The target was a bacterial DUF3577 domain-containing protein: MNDESKYFDLHTTGVGYLQRVQEVEPEDGSPYLSVTIAALRGRSGAVQYTHFECAVIGSKAQATVRELQCAVEGKLKVLIGFTISNLAAETFAYEGGELNGQRAVRLNGRLLRISYAKVDGQPFVTQ

The starting binder was a nanobody, numbered here sequentially along its chain: DVQLQASGGGSVQAGGSLRLSCVASQNLSRFGLVGWYRQVPGSQRERVALILSRNAFYAGSVEGRFTISRDNAKNSIYLQMNNLKPEDSAVYYCRAFSKNMYWGQGTQVTVSS

In silico complex, binder last:
Amino acid sequence: MNDESKYFDLHTTGVGYLQRVQEVEPEDGSPYLSVTIAALRGRSGAVQYTHFECAVIGSKAQATVRELQCAVEGKLKVLIGFTISNLAAETFAYEGGELNGQRAVRLNGRLLRISYAKVDGQPFVTQ
Amino acid sequence: DVQLQASGGGSVQAGGSLRLSCVASQNLSRFGLVGWYRQVPGSQRERVALILSRNAFYAGSVEGRFTISRDNAKNSIYLQMNNLKPEDSAVYYCRAFSKNMYWGQGTQVTVSS
């Protein structure tokens, strides 16, 4: 979905690692490409991470994520400069596993742009 | 399922060149990530070069001297090694990845001073 005219300009920018790429096929919507971004925060010597779960919206961003997918699956460090829109917190409860029933917070957003990418510290050039 | 066969190793004096080849038994195009690794006895395999999509990535120690390429029509991955140094001596392995990881058998490169 690339209908940016329907969204307010609540943008979040930063740098983070791609950790997961998957196609999501919801029952009541169109399929979309989803990513997990571990965004870097805090001091450079004591890095902390904030995880964003994003639908990939921009067509160039989608192409770039698809090019990087094998690197993510192959356990290479994929770092991106990102622009996320419409960031929101959502509470949920785990279903199954050791944490079944426990409440947690998920940060959801819309990945609009990837301004640059690196694979294991080396620049990745998109086409 | 897919077999990778590496070749082209050998002995060469420092400053020389070698070209390694790796032939896949079928359908190299299905692998989005291909590369070359090397290993000296007693060490872990280290990455030498990778191709991801249309991008090539190199270990710092070989950048400017080595060139990786792939030819999907020939199901082949290549490593052109120029200006070889004794520290490049190792067994070289090709690798291909999609959902599963496949390794070639190694080919020995020996560089004498």

All the structures and binding effects that follow were computed, and none was measured in an experiment.

## Mutant 1: position 54

We began with tyrosine in place of Arg54, in the binder's CDR2, a change predicted to weaken binding. The arginine had rested against target Gln127 and made a hydrogen bond to it. Tyrosine kept the contact but lost the bond. That loss may have mattered, or a rigid ring may simply have suited this spot poorly. The starting design remained our baseline.

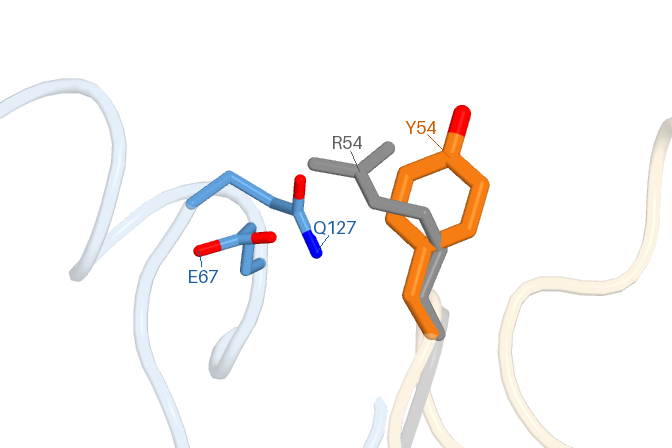
Tyrosine (orange) in place of binder Arg54 (gray), with target Glu67 and Gln127 in blue. Throughout, dashed lines are the polar contacts of just the one model drawn; some don't hold up in repeat predictions, and the text doesn't count them.

## Mutant 2: positions 33 and 52

With lysine in place of Leu33 in CDR1 and isoleucine in place of Leu52 in CDR2, the nanobody was predicted to bind far more weakly. Leu33 had lain against target Leu76, and Leu52 against target Leu68, Ala71 and Phe124. The mutant could not be placed reliably, so we had no new contacts to inspect. A charge beside a nonpolar residue could have been responsible, as could isoleucine's different branching.

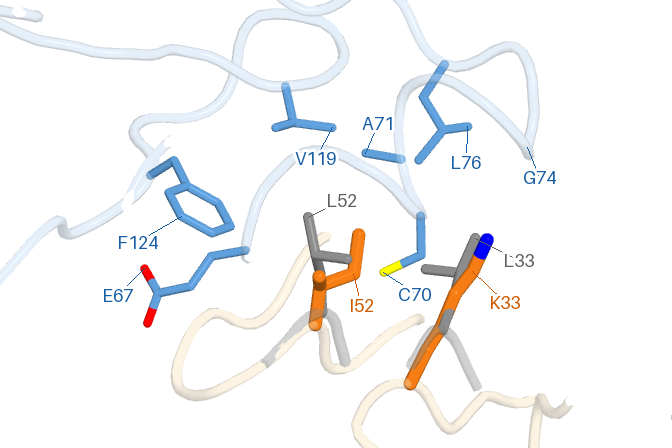
Lysine in place of Leu33 and isoleucine in place of Leu52, with target residues including Ala71, Leu76 and Phe124.

## Mutant 3: position 97

Glutamine in place of Phe97, in CDR3, was predicted to strengthen binding. The ring had sat against Glu73 and Gly74 on a target helix. Glutamine lay against target Cys70 and Gly74, and binder Arg95 gained a hydrogen bond to the Gly74 backbone. A slimmer, polar side chain perhaps let the loop settle better against the helix. This mutant became the baseline.

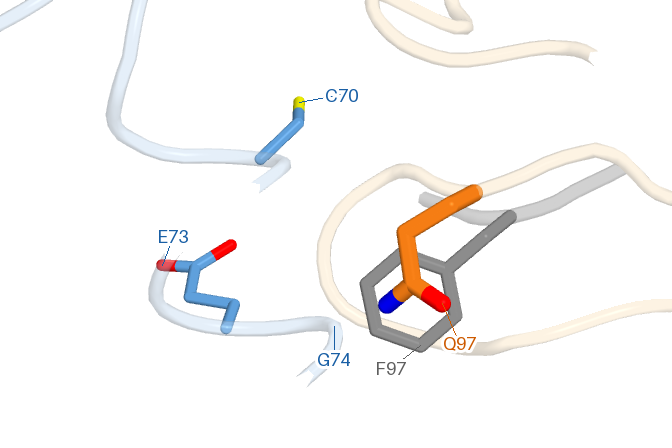
Glutamine in place of Phe97, with target Cys70, Glu73 and Gly74.

## Mutant 4: position 57

Glutamine in place of Phe57, in CDR2, was predicted to weaken binding and was dropped. Phenylalanine had covered target Val119, Gln122 and Phe124. Glutamine kept only Gln122, adding a hydrogen bond to its backbone, while binder Leu33 and Leu52 picked up target Ala71 and Val119, respectively. Those gains apparently did not repay the loss of a nonpolar side chain over a largely nonpolar patch.

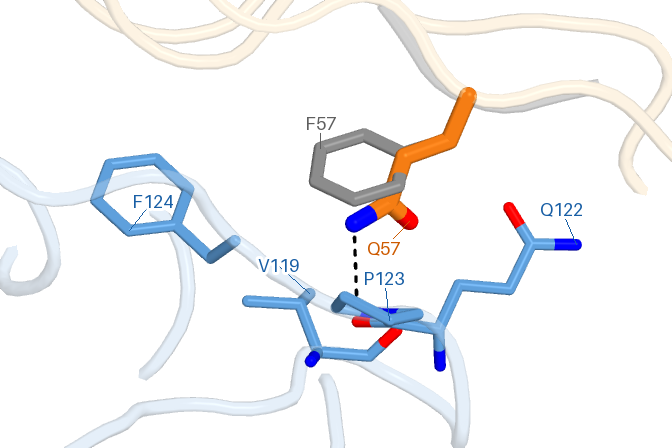
Glutamine in place of Phe57, with target Val119, Gln122, Pro123 and Phe124.

## Mutant 5: positions 54 and 55

Next came glycine in place of Arg54 and glutamine in place of Asn55. This mutant was predicted to bind more tightly and became the baseline. Glycine gave up the contact with target Gln127. Glutamine did what asparagine had done, lying against target Phe124 and Val125 and bonding to the Val125 backbone.

The neighbours shifted, though. Binder Leu33 reached target Ala71, and Leu52 took over target Val119 from Phe57. Binder Ser53 left target Phe124 and moved its hydrogen bond to the backbone of target Glu67. A flexible glycine beside a longer amide may have reseated the loop, but this mutant could not separate their contributions.

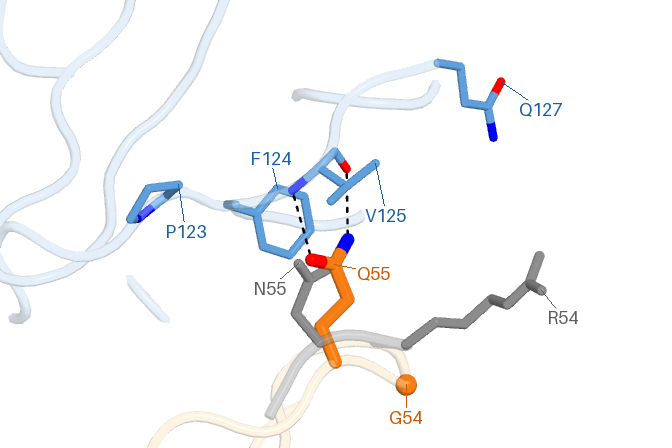
Glycine in place of Arg54 and glutamine in place of Asn55, with target Phe124, Val125 and Gln127.

## Mutant 6: positions 57 and 101

Leucine in place of Phe57, together with glycine in place of Met101, was predicted to strengthen binding, and both were carried forward. The ring had been contacting target Gln122 and Phe124, whereas leucine sat on target Val119. In CDR3, Met101 had only grazed target Gly74, and glycine made no lasting contact.

Binder Leu33 lost target Ala71, and the backbone of binder Tyr58 lost its hydrogen bond to target Gln122, so the contacts did not readily explain the gain. Leucine did keep position 57 nonpolar, but either change could have earned the credit.

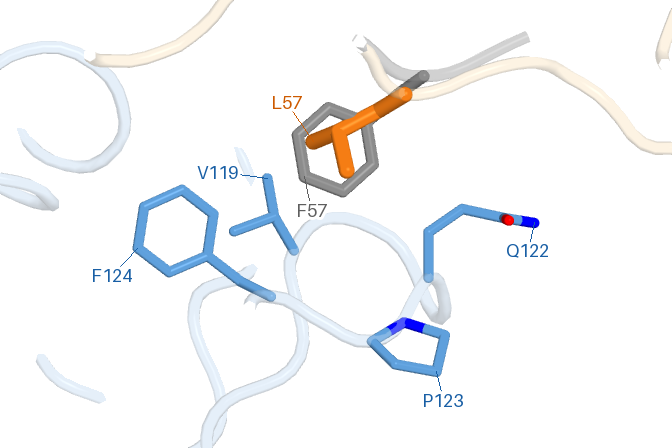
Leucine in place of Phe57, with target Val119, Gln122, Pro123 and Phe124.

## Mutant 7: positions 53 and 55

A mutant with alanine in place of Ser53 and asparagine in place of Gln55 was predicted to bind more weakly than the new baseline. Alanine touched target Glu67 and Phe124 but lacked serine's hydrogen bond to the Glu67 backbone. Asparagine kept glutamine's contacts, and binder Arg47, Leu57 and Tyr58 all gained interactions with target Gln122. The cost presumably came from the missing hydroxyl, the shorter amide, or both.

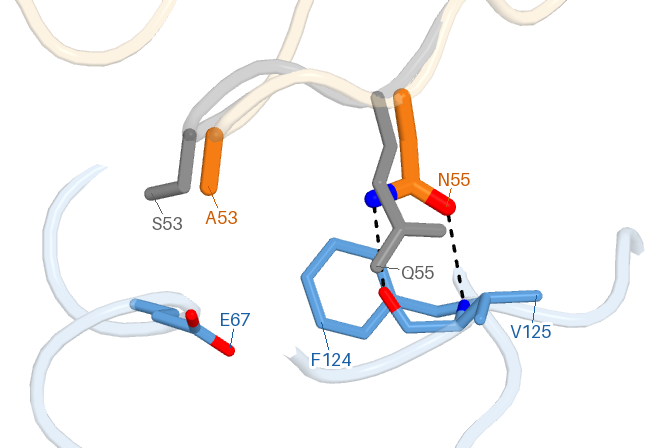
Alanine in place of Ser53 and asparagine in place of Gln55, with target Glu67, Phe124 and Val125.

## Mutant 8: position 58

Asparagine in place of Tyr58 left predicted binding about the same, so the baseline kept tyrosine. That residue had only brushed target Gln122, while asparagine bonded to it through its own backbone. Such a bond needs no particular side chain, and the ring seemed to contribute little.

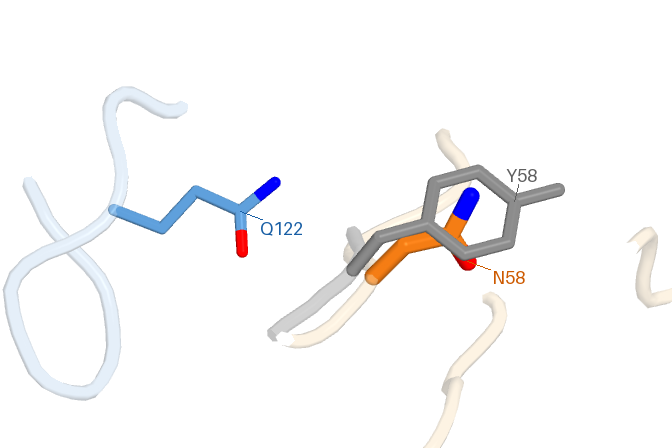
Asparagine in place of Tyr58, with target Gln122.

## Mutant 9: positions 32 and 33

In CDR1, serine in place of Gly32 and arginine in place of Leu33 were predicted to weaken binding greatly. Gly32 had lightly touched target Cys70, and Leu33 had rested on target Leu76. No trustworthy arrangement emerged for this complex. As with the earlier lysine, a charge facing Leu76 was a plausible culprit, although neither charged residue was tried alone.

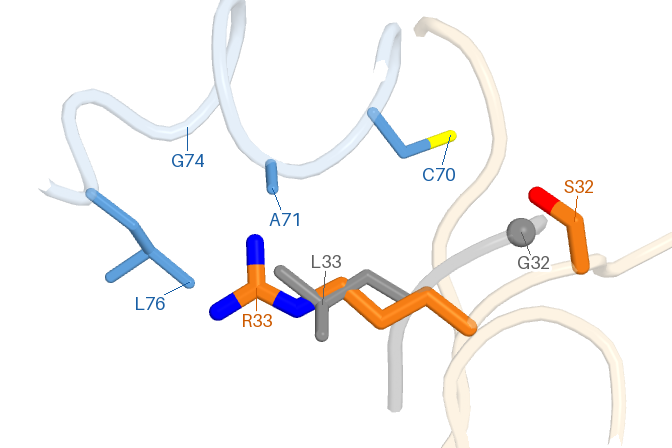
Serine in place of Gly32 and arginine in place of Leu33, with target Cys70, Ala71, Gly74 and Leu76.

## Mutant 10: positions 53 and 97

With arginine in place of Ser53 and tyrosine in place of Gln97, the binder was predicted to bind much more weakly. Arginine lay against target Glu67 and Phe124 without serine's bond to the Glu67 backbone. Where glutamine in this baseline had touched target Gly74, tyrosine also covered Cys70 and Glu73, bonding to the Glu73 backbone. Despite the broader contact, the lost serine bond or the added bulk at either site may have spoiled the fit.

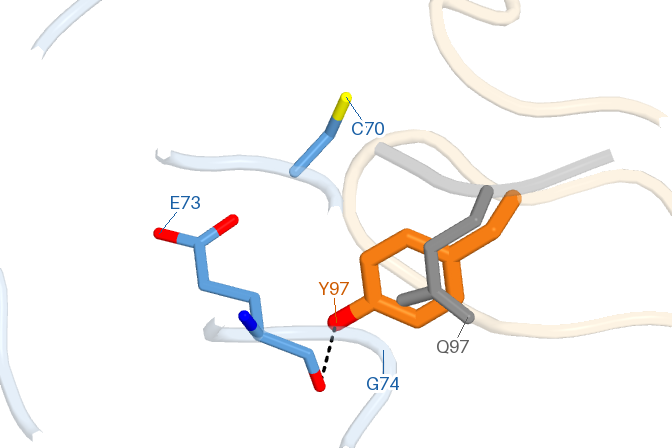
Tyrosine in place of Gln97, with target Cys70, Glu73 and Gly74.

## Mutant 11: position 32

On its own, serine in place of Gly32 was predicted to weaken binding. Both residues merely skimmed target Cys70, but the neighbouring binder Leu33 lost its contact with target Leu76. Glycine allows backbone shapes that other residues resist, so its role may have been to position that leucine.

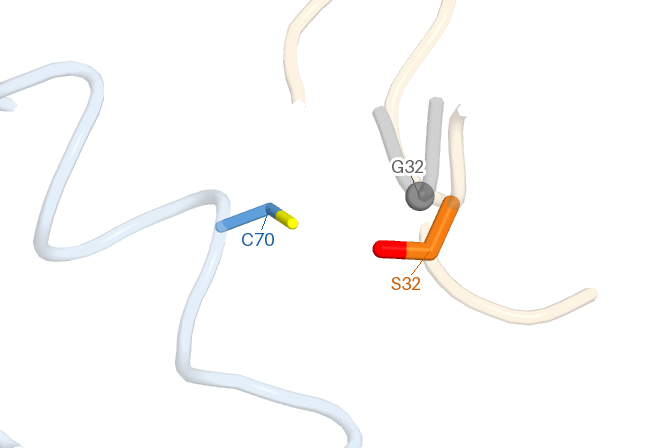
Serine in place of Gly32, with target Cys70.

## Mutant 12: positions 32 and 55

Serine in place of Gly32 was then paired with asparagine in place of Gln55, giving a mutant predicted to bind far more weakly than the baseline. Both positions kept their contacts, binder Leu50 gained target Leu76, and binder Leu57 and Tyr58 engaged target Gln122. None of that explained the drop. Yet the pair fared worse than serine alone, which suggested that glutamine's extra length mattered even when its partners stayed the same.

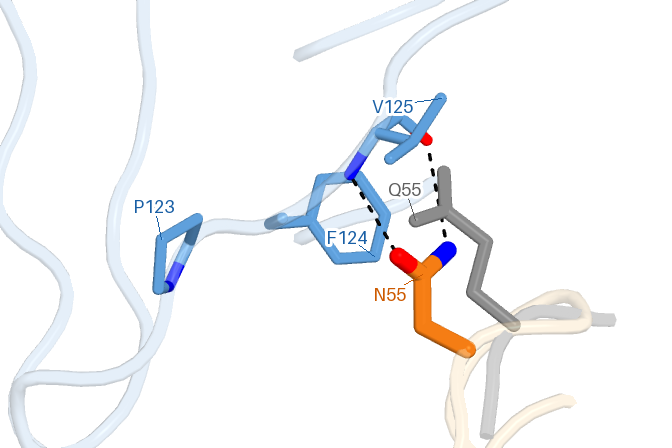
Asparagine in place of Gln55, with target Pro123, Phe124 and Val125.

## Mutant 13: positions 98 and 99

Predicted binding was essentially unchanged by asparagine in place of Ser98 and histidine in place of Lys99, and neither CDR3 change was kept. Position 98 stayed in glancing contact with target Cys70 and Glu73. The lysine's backbone had bonded to Glu73, which histidine only brushed, so that bond appeared to be worth little.

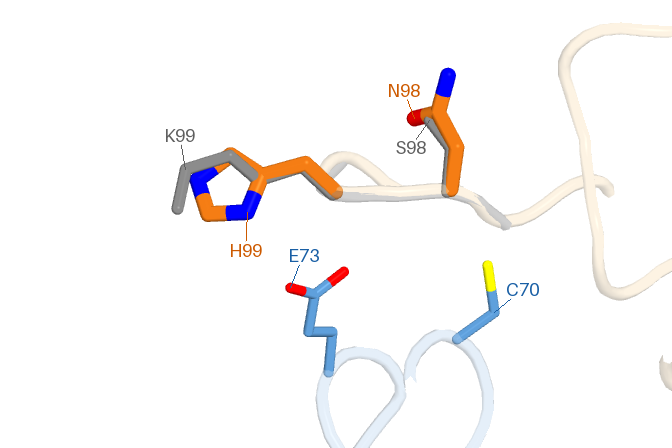
Asparagine in place of Ser98 and histidine in place of Lys99, with target Cys70 and Glu73.

## Mutant 14: position 99

With asparagine in place of Lys99, the nanobody was predicted to bind about as tightly as before, and the baseline stood. The backbone bond to target Glu73 gave way to faint contacts with target Gln69 and Glu73, while binder Tyr58 regained its backbone bond to target Gln122. A positive charge seemed unnecessary here, even near a glutamate.

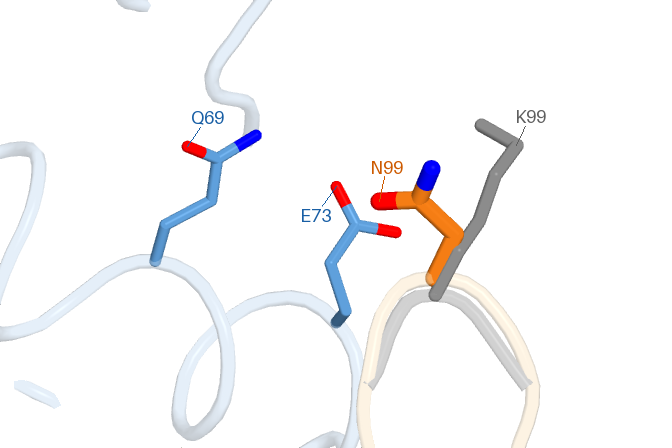
Asparagine in place of Lys99, with target Gln69 and Glu73.

## Mutant 15: positions 98 and 99

Asparagine in place of Ser98, this time with arginine in place of Lys99, made no appreciable difference to predicted binding and was not retained. Asparagine grazed target Cys70 and Glu73 as serine had. Arginine preserved the charge but lost the backbone bond, scarcely reaching Glu73. This stretch of CDR3 looked like a tolerant edge of the interface.

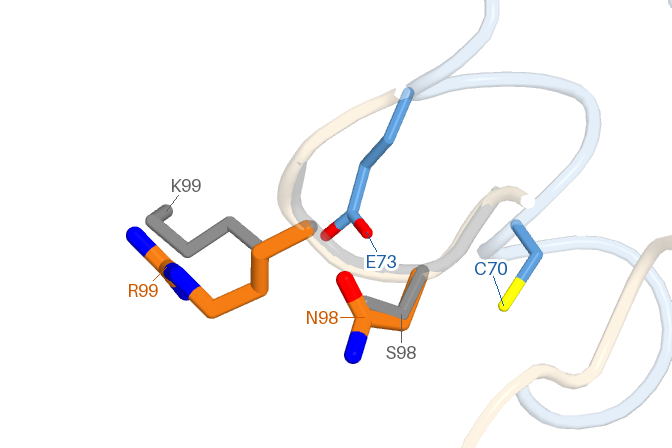
Asparagine in place of Ser98 and arginine in place of Lys99, with target Cys70 and Glu73.

## Mutant 16: positions 55 and 97

Asparagine in place of Gln55 and tryptophan in place of Gln97 were predicted to weaken binding sharply. Asparagine held the same partners, while tryptophan spread beyond target Gly74 to Cys70 and Glu73. Binder Arg95 lost its bond to the Gly74 backbone, the one that had appeared when Phe97 was replaced. Binder Ser53 also traded its bond to the target Glu67 backbone for bonds to that residue's side chain and target Gln127. A large ring may have displaced CDR3, though the shorter amide probably shared the blame.

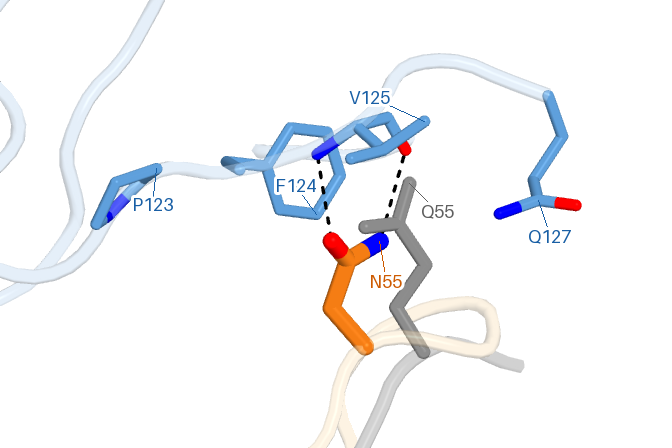
Asparagine in place of Gln55, with target Pro123, Phe124, Val125 and Gln127.

## Mutant 17: positions 28 and 55

The mutant carrying isoleucine in place of Leu28 and asparagine in place of Gln55 was predicted to bind far more weakly. Position 28, in CDR1, had no persistent contact with the target either way. Asparagine stayed on target Phe124 but lost Val125, including the backbone hydrogen bond. New bonds from binder Arg47 and Tyr58 to target Gln122 apparently did not compensate. Shorter reach was a likely explanation, although isoleucine could have acted indirectly.

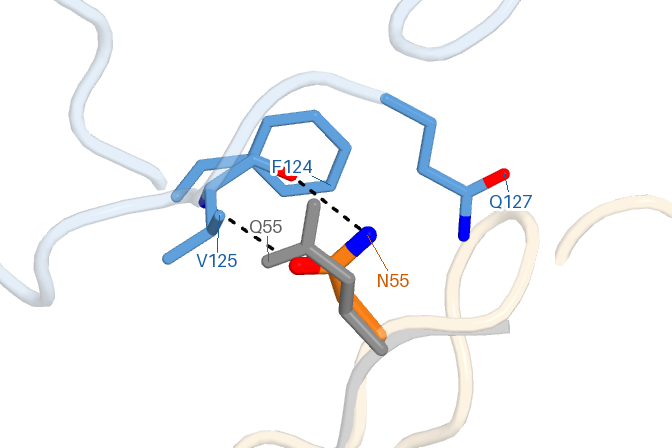
Asparagine in place of Gln55, with target Phe124, Val125 and Gln127.

## Mutant 18: positions 55 and 58

Glycine in place of Gln55, combined with lysine in place of Tyr58, was predicted to weaken binding severely. Without a side chain, position 55 lost its hold on target Val125 and hardly touched Phe124. Lysine, like tyrosine, only skimmed target Gln122. The contacts pointed to the missing glutamine, but a penalty from the new charge could not be excluded.

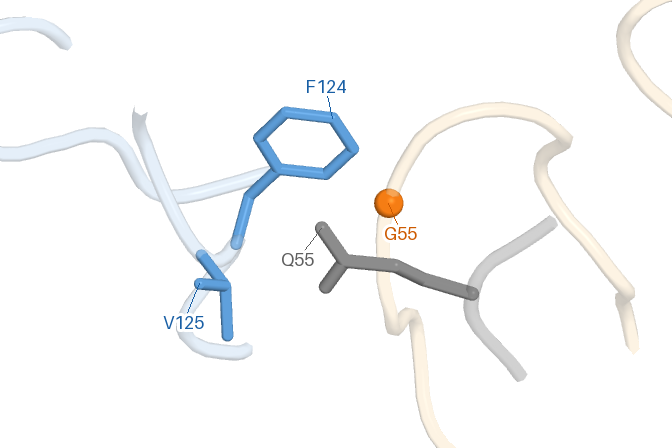
Glycine in place of Gln55, with target Phe124 and Val125.

## Mutant 19: positions 57 and 58

With asparagine in place of Leu57 and glutamate in place of Tyr58, the nanobody was predicted to bind much more weakly. Leucine had covered target Val119, and tyrosine had brushed target Gln122. The mutant's placement was too uncertain to read contacts from. A polar residue at 57 echoed the earlier glutamine there, though the added negative charge may also have hurt.

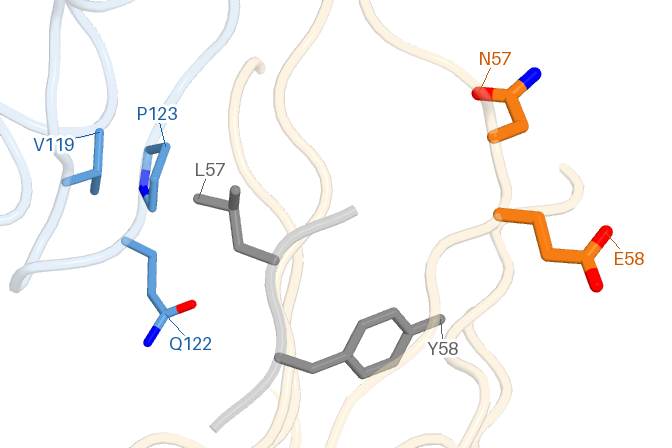
Asparagine in place of Leu57 and glutamate in place of Tyr58, laid onto the baseline's pose, with target Val119, Gln122 and Pro123.

## What the predictions favored

The best design was mutant 6, predicted to bind far more tightly than the start, with a confidently modelled interface. It carried glycine in place of Arg54, glutamine in place of Asn55, leucine in place of Phe57, glutamine in place of Phe97 and glycine in place of Met101.

Its sequence was: DVQLQASGGGSVQAGGSLRLSCVASQNLSRFGLVGWYRQVPGSQRERVALILSGQALYAGSVEGRFTISRDNAKNSIYLQMNNLKPEDSAVYYCRAQSKNGYWGQGTQVTVSS

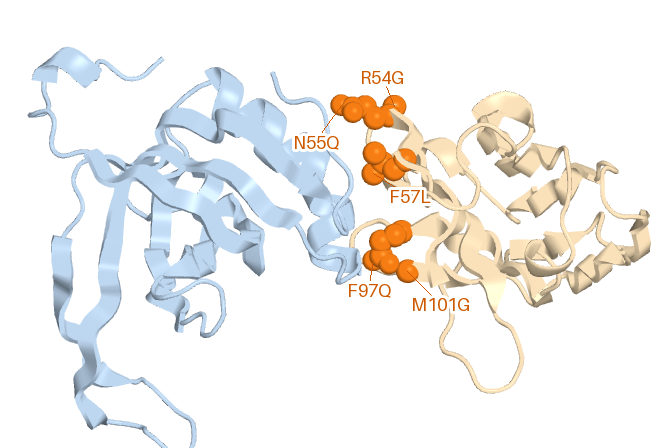
The whole final complex, with the target in pale blue, the binder in pale orange and the side chains that differ from the start as orange spheres.

So what did this target want from a binder? The predictions favored nonpolar side chains over its nonpolar patches: binder Leu33 on target Leu76, Leu52 on target Ala71, Val119 and Phe124, and Leu57 on target Val119. Around these, they favored polar side chains that reached the target's backbone, with binder Ser53 bonding to Glu67, Gln55 to Val125 and Arg95 to Gly74. They also preferred glutamine at binder position 97, against the helix, and glycine at 32. In the framework, binder Arg47 formed a salt bridge with target Asp120, although neither it nor Arg95 was ever varied.

The predictions disfavored aromatic rings at binder position 97, tyrosine at 54, polar amides at 57 and serine at 32. On the evidence of paired changes, they also argued against a positive charge at 33, replacing Ser53 or shortening Gln55. Positions 98 and 99 tolerated the changes tried, and 58 accepted asparagine. Added contacts alone were a poor guide, since several mutants gained them and were still predicted to bind more weakly.